Mutating a nanobody against a bacterial glycosyltransferase 2-like domain

The nanobody covers one face of a helix in this bacterial glycosyltransferase 2-like domain-containing protein, along with the loop that follows it and parts of two neighboring helices. The surface mixes exposed hydrophobic side chains with small polar and charged ones. All structures and binding outcomes here are computed, and none comes from an assay.

Target sequence: MRPFTLFLPVYNEEDILEQKVGDLLVYLSSLETLFEIIIVSNGSTDDTVLLGEKIARRHSQVKFFQLPQRGVGRAFKKGFSESRYDHIIFMDADLSADLSFIEKSNQLLEKNVLVLGAKIKGLQNRGIIRKLGSAVFYFSVLALMGLKYVDYAPGAKAYRRDFLRRHSEYIDDFTSFVLNLTFIAAMKKDQIIEIPIACNDRRPSRFNLFHEALSKYNGLLGLKFRQIFGKL

Starting nanobody: QVKLEESGGGLVQAGRSLRLSCAASEHTFSSYGLGWFRQAPGKERESVAVIFRSDGSTSYADSVKGRFTISRDNAKKTLYLQMNSLKPEDTAVYYCAAARPGSKGVDSWGQGTQVTVSS

The predicted pose of the binder on its target:
Amino acid sequence: MRPFTLFLPVYNEEDILEQKVGDLLVYLSSLETLFEIIIVSNGSTDDTVLLGEKIARRHSQVKFFQLPQRGVGRAFKKGFSESRYDHIIFMDADLSADLSFIEKSNQLLEKNVLVLGAKIKGLQNRGIIRKLGSAVFYFSVLALMGLKYVDYAPGAKAYRRDFLRRHSEYIDDFTSFVLNLTFIAAMKKDQIIEIPIACNDRRPSRFNLFHEALSKYNGLLGLKFRQIFGKL
Amino acid sequence: QVKLEESGGGLVQAGRSLRLSCAASEHTFSSYGLGWFRQAPGKERESVAVIFRSDGSTSYADSVKGRFTISRDNAKKTLYLQMNSLKPEDTAVYYCAAARPGSKGVDSWGQGTQVTVSS
């Protein structure tokens, strides 16, 4: 198994950060390969920054950075730029996704530039409005862009670093970068694989699904326009 | 699940030493990820020491670096924490934790052993 960078974005996670990183280090200590953990706070207003700095001083495997403005894509760009290894794995800091994704995706990056972790259909414990919103979004992506993958949320995704470097201009500051990078990889006929993962998402969604959908459509239209004019 | 049982805690004078042991019940102990945690009264549980399978390297909290040593004995299925030059701020319940390869995360915790350091 090749060395990898594990990337964890954080925003106001003072209550769980120290415990989750400790648990993660014990889990990763079972691996026969080298790794690093890069934690990036994007606009935290609680003690997350103090705790992240403390954690990085405690553990040589952990680096910590902070950004003044909120944006998970901003955090991802920072983590990518500071990464040491060629395999980059994005996980949510609450470790709600199955940690076996780390080993599975790291192996799959040998043959793929992009590994999409996807929640197993029917395992989501979200309200019916969120399920309806997901279906509308999914069919729109199929109709507009010809993409068939079902989960474009930032968490539980893995990338080759050279692929990210080639396409860094398509990494937005927010949450569209997974969809953008998937579209680019598909258009360039790069190898993409989607694998099912278990996820224990206990928090209700607070995102404005309509606003998020509009933002992603604007990004997709830009990519489609560039495809038509041969700029891809 | 692996059963983990800590021992070796107690009351000790500042500047002295203790050695904690964590016995495991499983034949596959050598493949586990292993670490020590502690929880002081009114505080969150914190990582103290981790030992890595990849190269046998170790990682320590800054507050214990140079004083504590983690080690494992695969034949005895036992994880150790040697605690030298103990300070009153080391007073806590100490836990061992284990993760099996391919598990969903840390899947086993011991019951804990109390360490009390008097001035």
């Amino acid at each position: 198994m090749r060395p990898f960078t594990l990337f964890l974005p954080v925003y106001n996670e003072e209550d769980i950060l120290e415990q989750k990183v400790g648990d993660l280090l014990v889990y990763l200590s079972s691996l026969e390969t080298l790794f690093e953990i890069i934690i990036v706070s994007n606009g935290s207003t609680d003690d997350t920054v103090l705790l992240g700095e403390k954690i990085a001083r405690r553990h040589s495997q952990v680096k910590f950075f902070q950004l003044p403005q909120r944006g998970v894509g901003r955090a991802f760009k920072k983590g990518f730029s500071e990464s040491r290894y060629d395999h980059i794995i994005f996980m949510d800091a609450d470790l709600s996704a199955d940690l076996s994704f780390i080993e599975k995706s790291n192996q799959l990056l040998e043959k793929n530039v992009l590994v999409l972790g996807a929640k197993i259909k029917g395992l989501q414990n979200r309200g019916i409005i969120r399920k309806l919103g997901s279906a509308v979004f999914y069919f729109s992506v199929l109709a507009l862009m010809g993409l068939k993958y079902v989960d474009y949320a930032p968490g539980a995704k893995a990338y080759r670093r050279d692929f990210l470097r080639r396409h860094s201009e398509y990494i937005d500051d927010f949450t569209s970068f997974v969809l953008n990078l998937t579209f680019i990889a598909a258009m360039k006929k790069d190898q993409i694989i989607e694998i099912p993962i278990a996820c224990n998402d206990r928090r209700p969604s607070r995102f404005n699904l309509f606003h998020e959908a509009l933002s992603k459509y604007n990004g997709l239209l830009g990519l489609k326009f560039r495809q038509i004019f041969g700029k891809l | 699940q692996v059963k983990l049982e800590e021992s070796g805690g107690g009351l000790v004078q500042a500047g002295r030493s203790l050695r904690l042991s964590c016995a495991a019940s499983e034949h596959t102990f050598s493949s586990y990820g292993l670490g020590w945690f502690r929880q002081a009264p009114g505080k969150e549980r914190e990582s103290v020491a981790v030992i890595f399978r990849s190269d046998g390297s170790t990682s320590y909290a800054d507050s214990v670096k140079g004083r504590f040593t983690i080690s494992r004995d695969n034949a005895k299925k036992t994880l150790y924490l040697q605690m030298n030059s103990l300070k009153p701020e080391d007073t806590a319940v100490y836990y061992c934790a284990a993760a099996r390869p391919g598990s969903k995360g840390v899947d086993s915790w011991g019951q804990g052993t109390q360490v009390t350091v008097s001035s």

Numbering runs sequentially along each chain, without an antibody scheme. Mutations are always in the binder, and the parent sequence is the best design so far.

The first variant is G33P/S54T, and its predicted binding is greatly weakened relative to the parent sequence. In the parent, CDR1's G33 grazes target V26, S29 and S30, while CDR2's S54 makes a backbone hydrogen bond with target L31 and rests against E32 and T33. The variant has no reliable pose, and either mutation could be responsible.

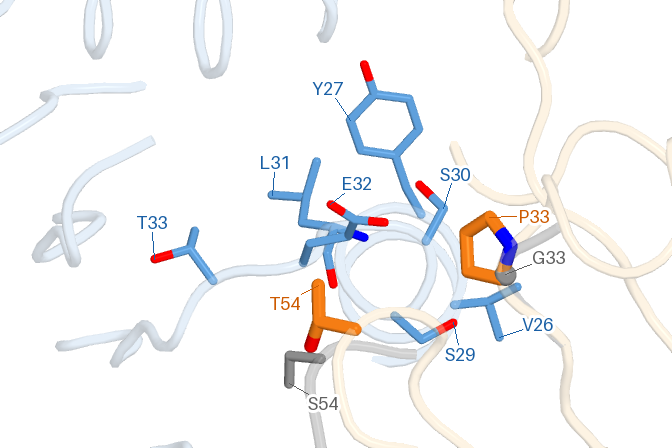
G33P/S54T laid onto the parent's pose near target V26 and S29 to T33, with old side chains gray, new ones orange and target residues blue. Only one of the repeated predictions is pictured each time, with dashes for its possible hydrogen bonds; a bond that most other predictions lack is treated as absent in the text.

Should G105Y be adopted, the target is predicted to be held more tightly. Like the glycine, this CDR3 tyrosine only brushes target Y27 and L99. However, binder S103 gains a backbone hydrogen bond with target S100, and binder V106 now packs against Y27, so the tyrosine may help by settling the loop. This variant becomes the parent.

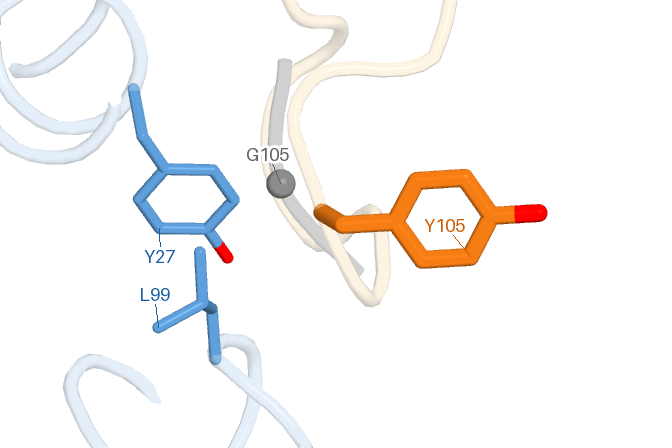
G105Y beside target Y27 and L99.

Predicted affinity after F52L/S57A is sharply reduced. In the parent's CDR2, F52 lies against target L25, S29, F35 and Q61, and S57 hydrogen bonds to Q61. The pair removes both an aromatic ring and a hydroxyl, and no dependable pose remains to tell their effects apart.

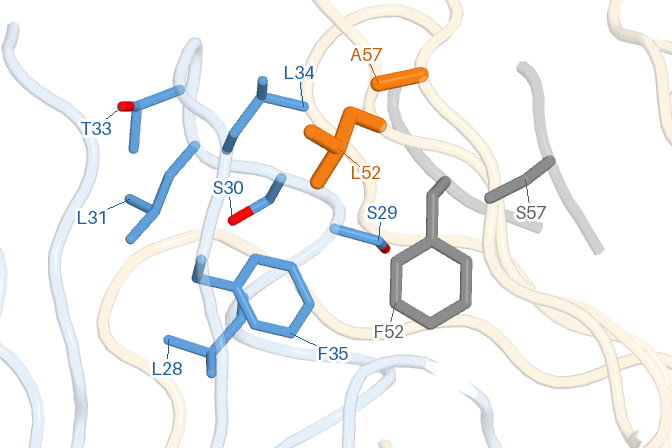
F52L/S57A with target L28 to L31 and T33 to F35.

With L34V/S103R, the prediction is weaker binding than the parent's. Binder V34 keeps CDR1's backbone hydrogen bond to target S29. R103 keeps the one to target Y27 but loses the one with S100. That loss may contribute, though the mutations are not separated. Two gains, a salt bridge from framework E46 to target R58 and a bond from binder G102 to Y27, do not compensate.

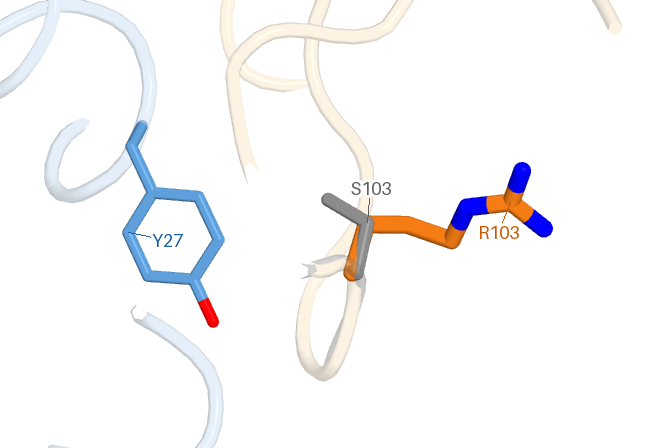
S103R next to target Y27.

If S103P goes in, expect a looser hold on the target. Both backbone bonds, to target Y27 and S100, disappear, plausibly because proline has no amide hydrogen and restricts the loop. The pose shifts: CDR2 picks up packing on target L28, T33 and L34, while binder L34, F37 and V50 lose their contacts with target S29, G22 and L25, respectively.

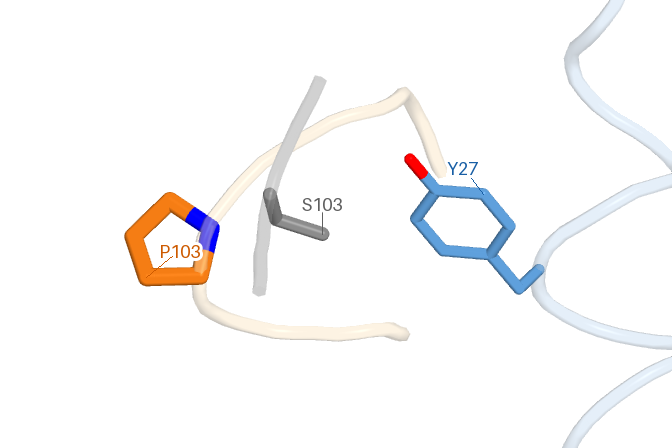
S103P next to target Y27.

Modelled affinity after L34I/G35L drops steeply, with no credible pose. In the parent, binder L34 bonds to target S29 through its backbone and G35 just reaches target V26. A leucine might not fit where the glycine sits, but the isoleucine could also matter.

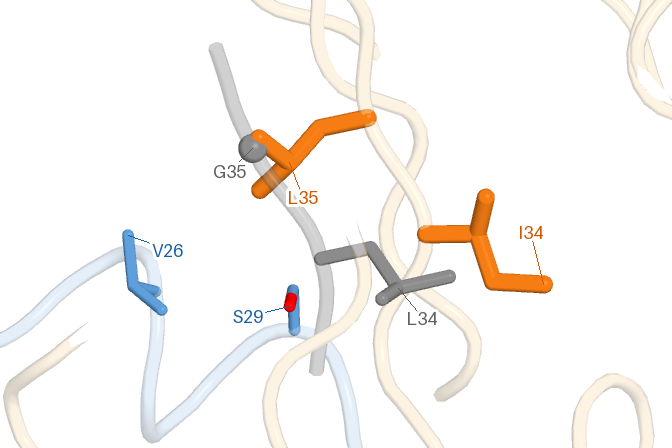
L34I/G35L near target V26 and S29.

For Y32K/L34Y, the computed verdict is much weaker binding. Binder Y32 only skims target S30, and binder L34 supplies the backbone bond to S29. The variant finds no convincing pose, and those few contacts do not explain why. Disturbed packing within the nanobody is one possibility.

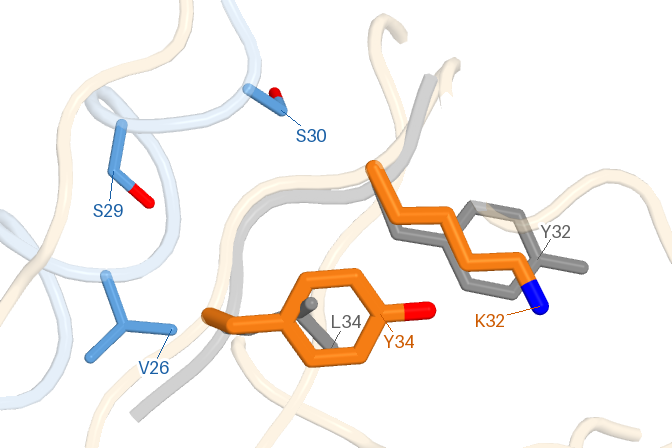
Y32K/L34Y near target V26, S29 and S30.

Should F52W be adopted, the predicted grip becomes far weaker. Tryptophan is still aromatic, yet no reliable pose replaces phenylalanine's fit against target L25, S29, F35 and Q61. I infer that this spot has little room for a larger ring.

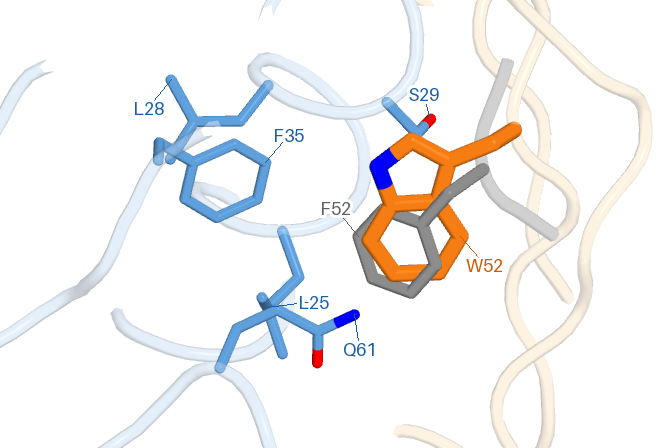
F52W among target L25, L28, S29, F35 and Q61.

Expected affinity after G33L/S103A is greatly reduced, and the pose is uncertain. Alanine could in principle keep S103's backbone bonds to target Y27 and S100, whereas leucine adds bulk right by target V26, S29 and S30. Both variants that replace G33 fare badly, which suggests crowding, although neither isolates it.

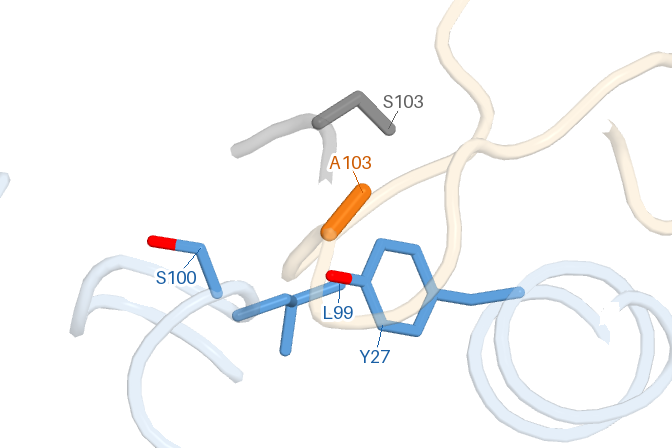
S103A laid onto the parent's pose, with target Y27, L99 and S100.

The mutation R53H, in CDR2, is predicted to weaken binding. Histidine keeps the backbone bond with target S29 and the packing on S30 and E32. It loses arginine's salt bridge to E32 and hydrogen bond to the S30 backbone, probably because it is shorter and mostly uncharged. Binder S54 also loses its bond with target L31, while binder E46 and D62 gain contacts with target R58.

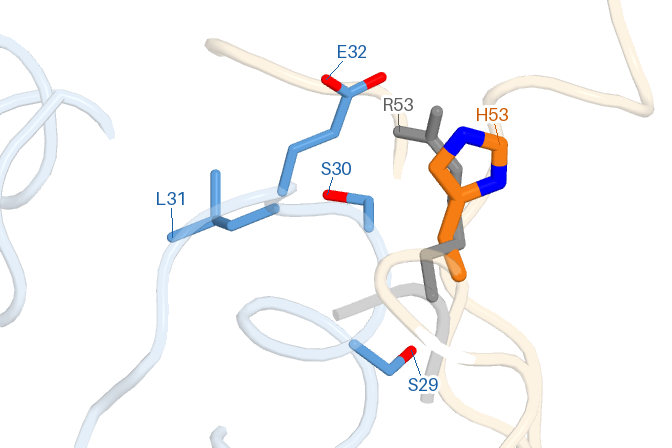
R53H beside target S29, S30, L31 and E32.

Put in F52H and the target is expected to be held far more weakly, with no trustworthy pose. Histidine keeps a flat ring, but a smaller, polar one, likely a poor partner for the hydrophobic L25 and F35 of the target.

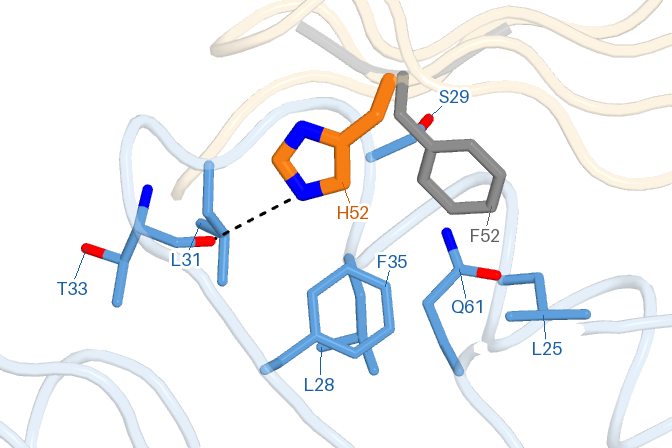
F52H among target L25, L28, S29, L31, T33, F35 and Q61.

Predicted affinity after F52L alone is also sharply reduced, again without a settled pose. This mutation is therefore enough to account for the F52L/S57A result. Hydrophobicity seems insufficient against target L25 and F35 without phenylalanine's size and shape.

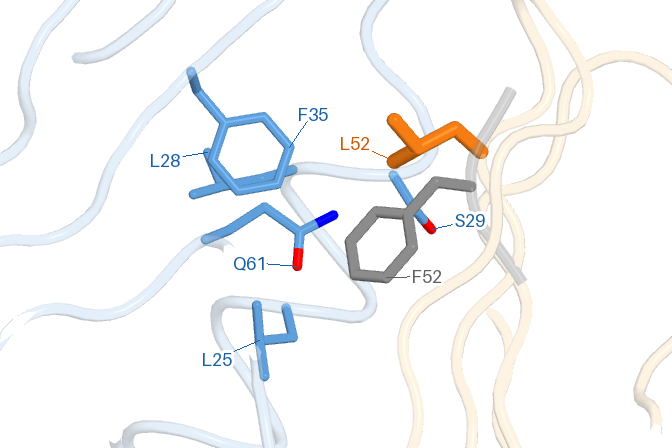
F52L among target L25, L28, S29, F35 and Q61.

For S103G/V106I, computed binding is greatly improved relative to the parent. G103 keeps both backbone bonds, to target Y27 and S100, so they do not need the serine side chain. Where V106 packed on target D23 and Y27, I106 packs on D23 and V26. Binder Y105 now packs on target L99, and binder A99 loses V26. A more flexible loop and a larger hydrophobic side chain could each help, and both carry forward into the new parent.

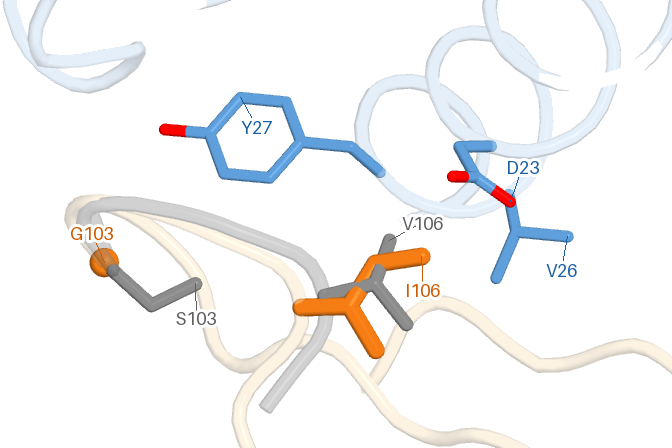
S103G/V106I with target D23, V26 and Y27.

Should F52R/R100E be adopted, the modelled hold is far weaker, and no clear pose emerges. Arginine puts a charge where F52 meets target L25 and F35, while the CDR3 charge reversal affects a residue that only grazes target S30. The earlier results make position 52 the likelier cause, without clearing R100E.

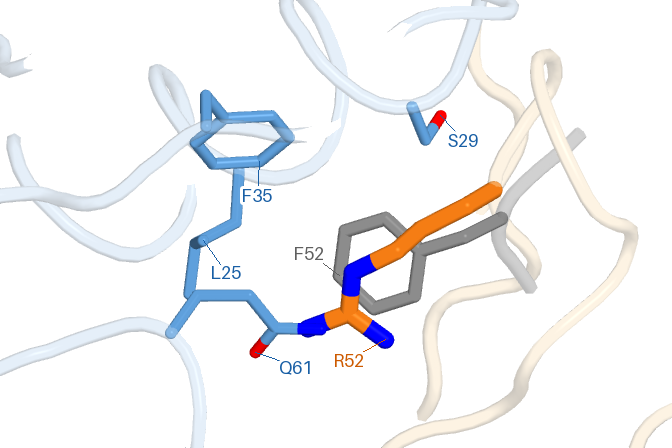
F52R laid onto the parent's pose, with target L25, S29, F35 and Q61.

Affinity after L34M/I106R is predicted to fall steeply. The parent has binder L34's backbone bonded to target S29 and I106 against target D23 and V26, but the variant has no dependable pose. Although arginine could pair with D23, it may suit V26 poorly, and the methionine may share the blame.

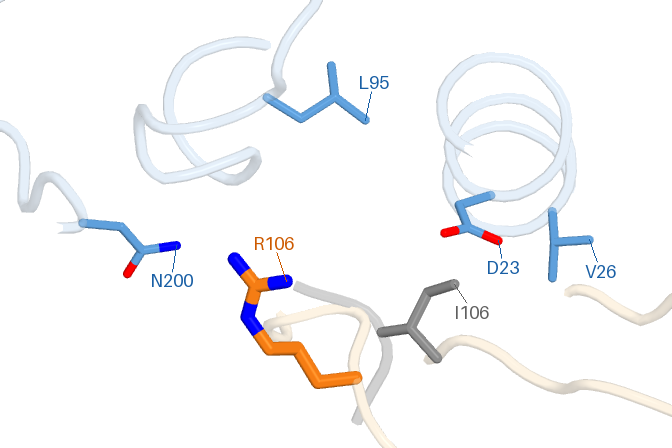
I106R with target D23, V26, L95 and N200.

With S54R/I106L, the prediction is improved binding, and this variant becomes the parent. R54 gives up serine's backbone bond with target L31, stays against E32 and adds packing on target L34. L106 covers target D23 and V26 as isoleucine did, while binder Y105 loses its packing on target L99. A positive charge near E32 may help, but neither mutation can be credited alone.

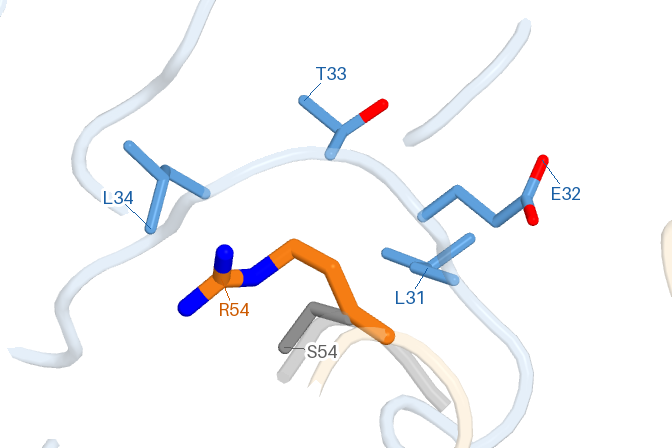
S54R beside target L31, E32, T33 and L34.

The best design overall is thus S54R/S103G/G105Y/V106L, predicted to bind far better than the start and with a confidently modelled interface.

Final nanobody: QVKLEESGGGLVQAGRSLRLSCAASEHTFSSYGLGWFRQAPGKERESVAVIFRRDGSTSYADSVKGRFTISRDNAKKTLYLQMNSLKPEDTAVYYCAAARPGGKYLDSWGQGTQVTVSS

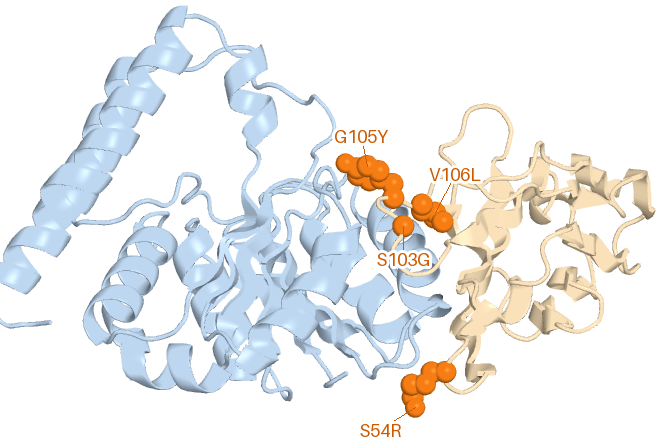
The final complex, with the target pale blue, the binder pale orange and the side chains that differ from the start as orange spheres.

For this target, the predictions favor phenylalanine at binder position 52, against target L25 and F35, and arginine at 53, paired with target E32. They favor leucine or isoleucine at 106, over target D23 and V26, with binder F37 and V50 also covering V26. In CDR3, tyrosine is preferred to glycine at 105, and in the final model it reaches target S96, A97 and D98. Glycine at 103, whose backbone bonds to target Y27, and arginine at 54 both fit, though each arrives with a second mutation.

The predictions argue against larger, smaller or polar replacements for F52, histidine at 53 and proline at 103. With less certainty, since the evidence comes from paired mutations, they also discourage arginine at 106, added bulk at G33 or G35, and replacing binder L34, whose backbone bonds to target S29.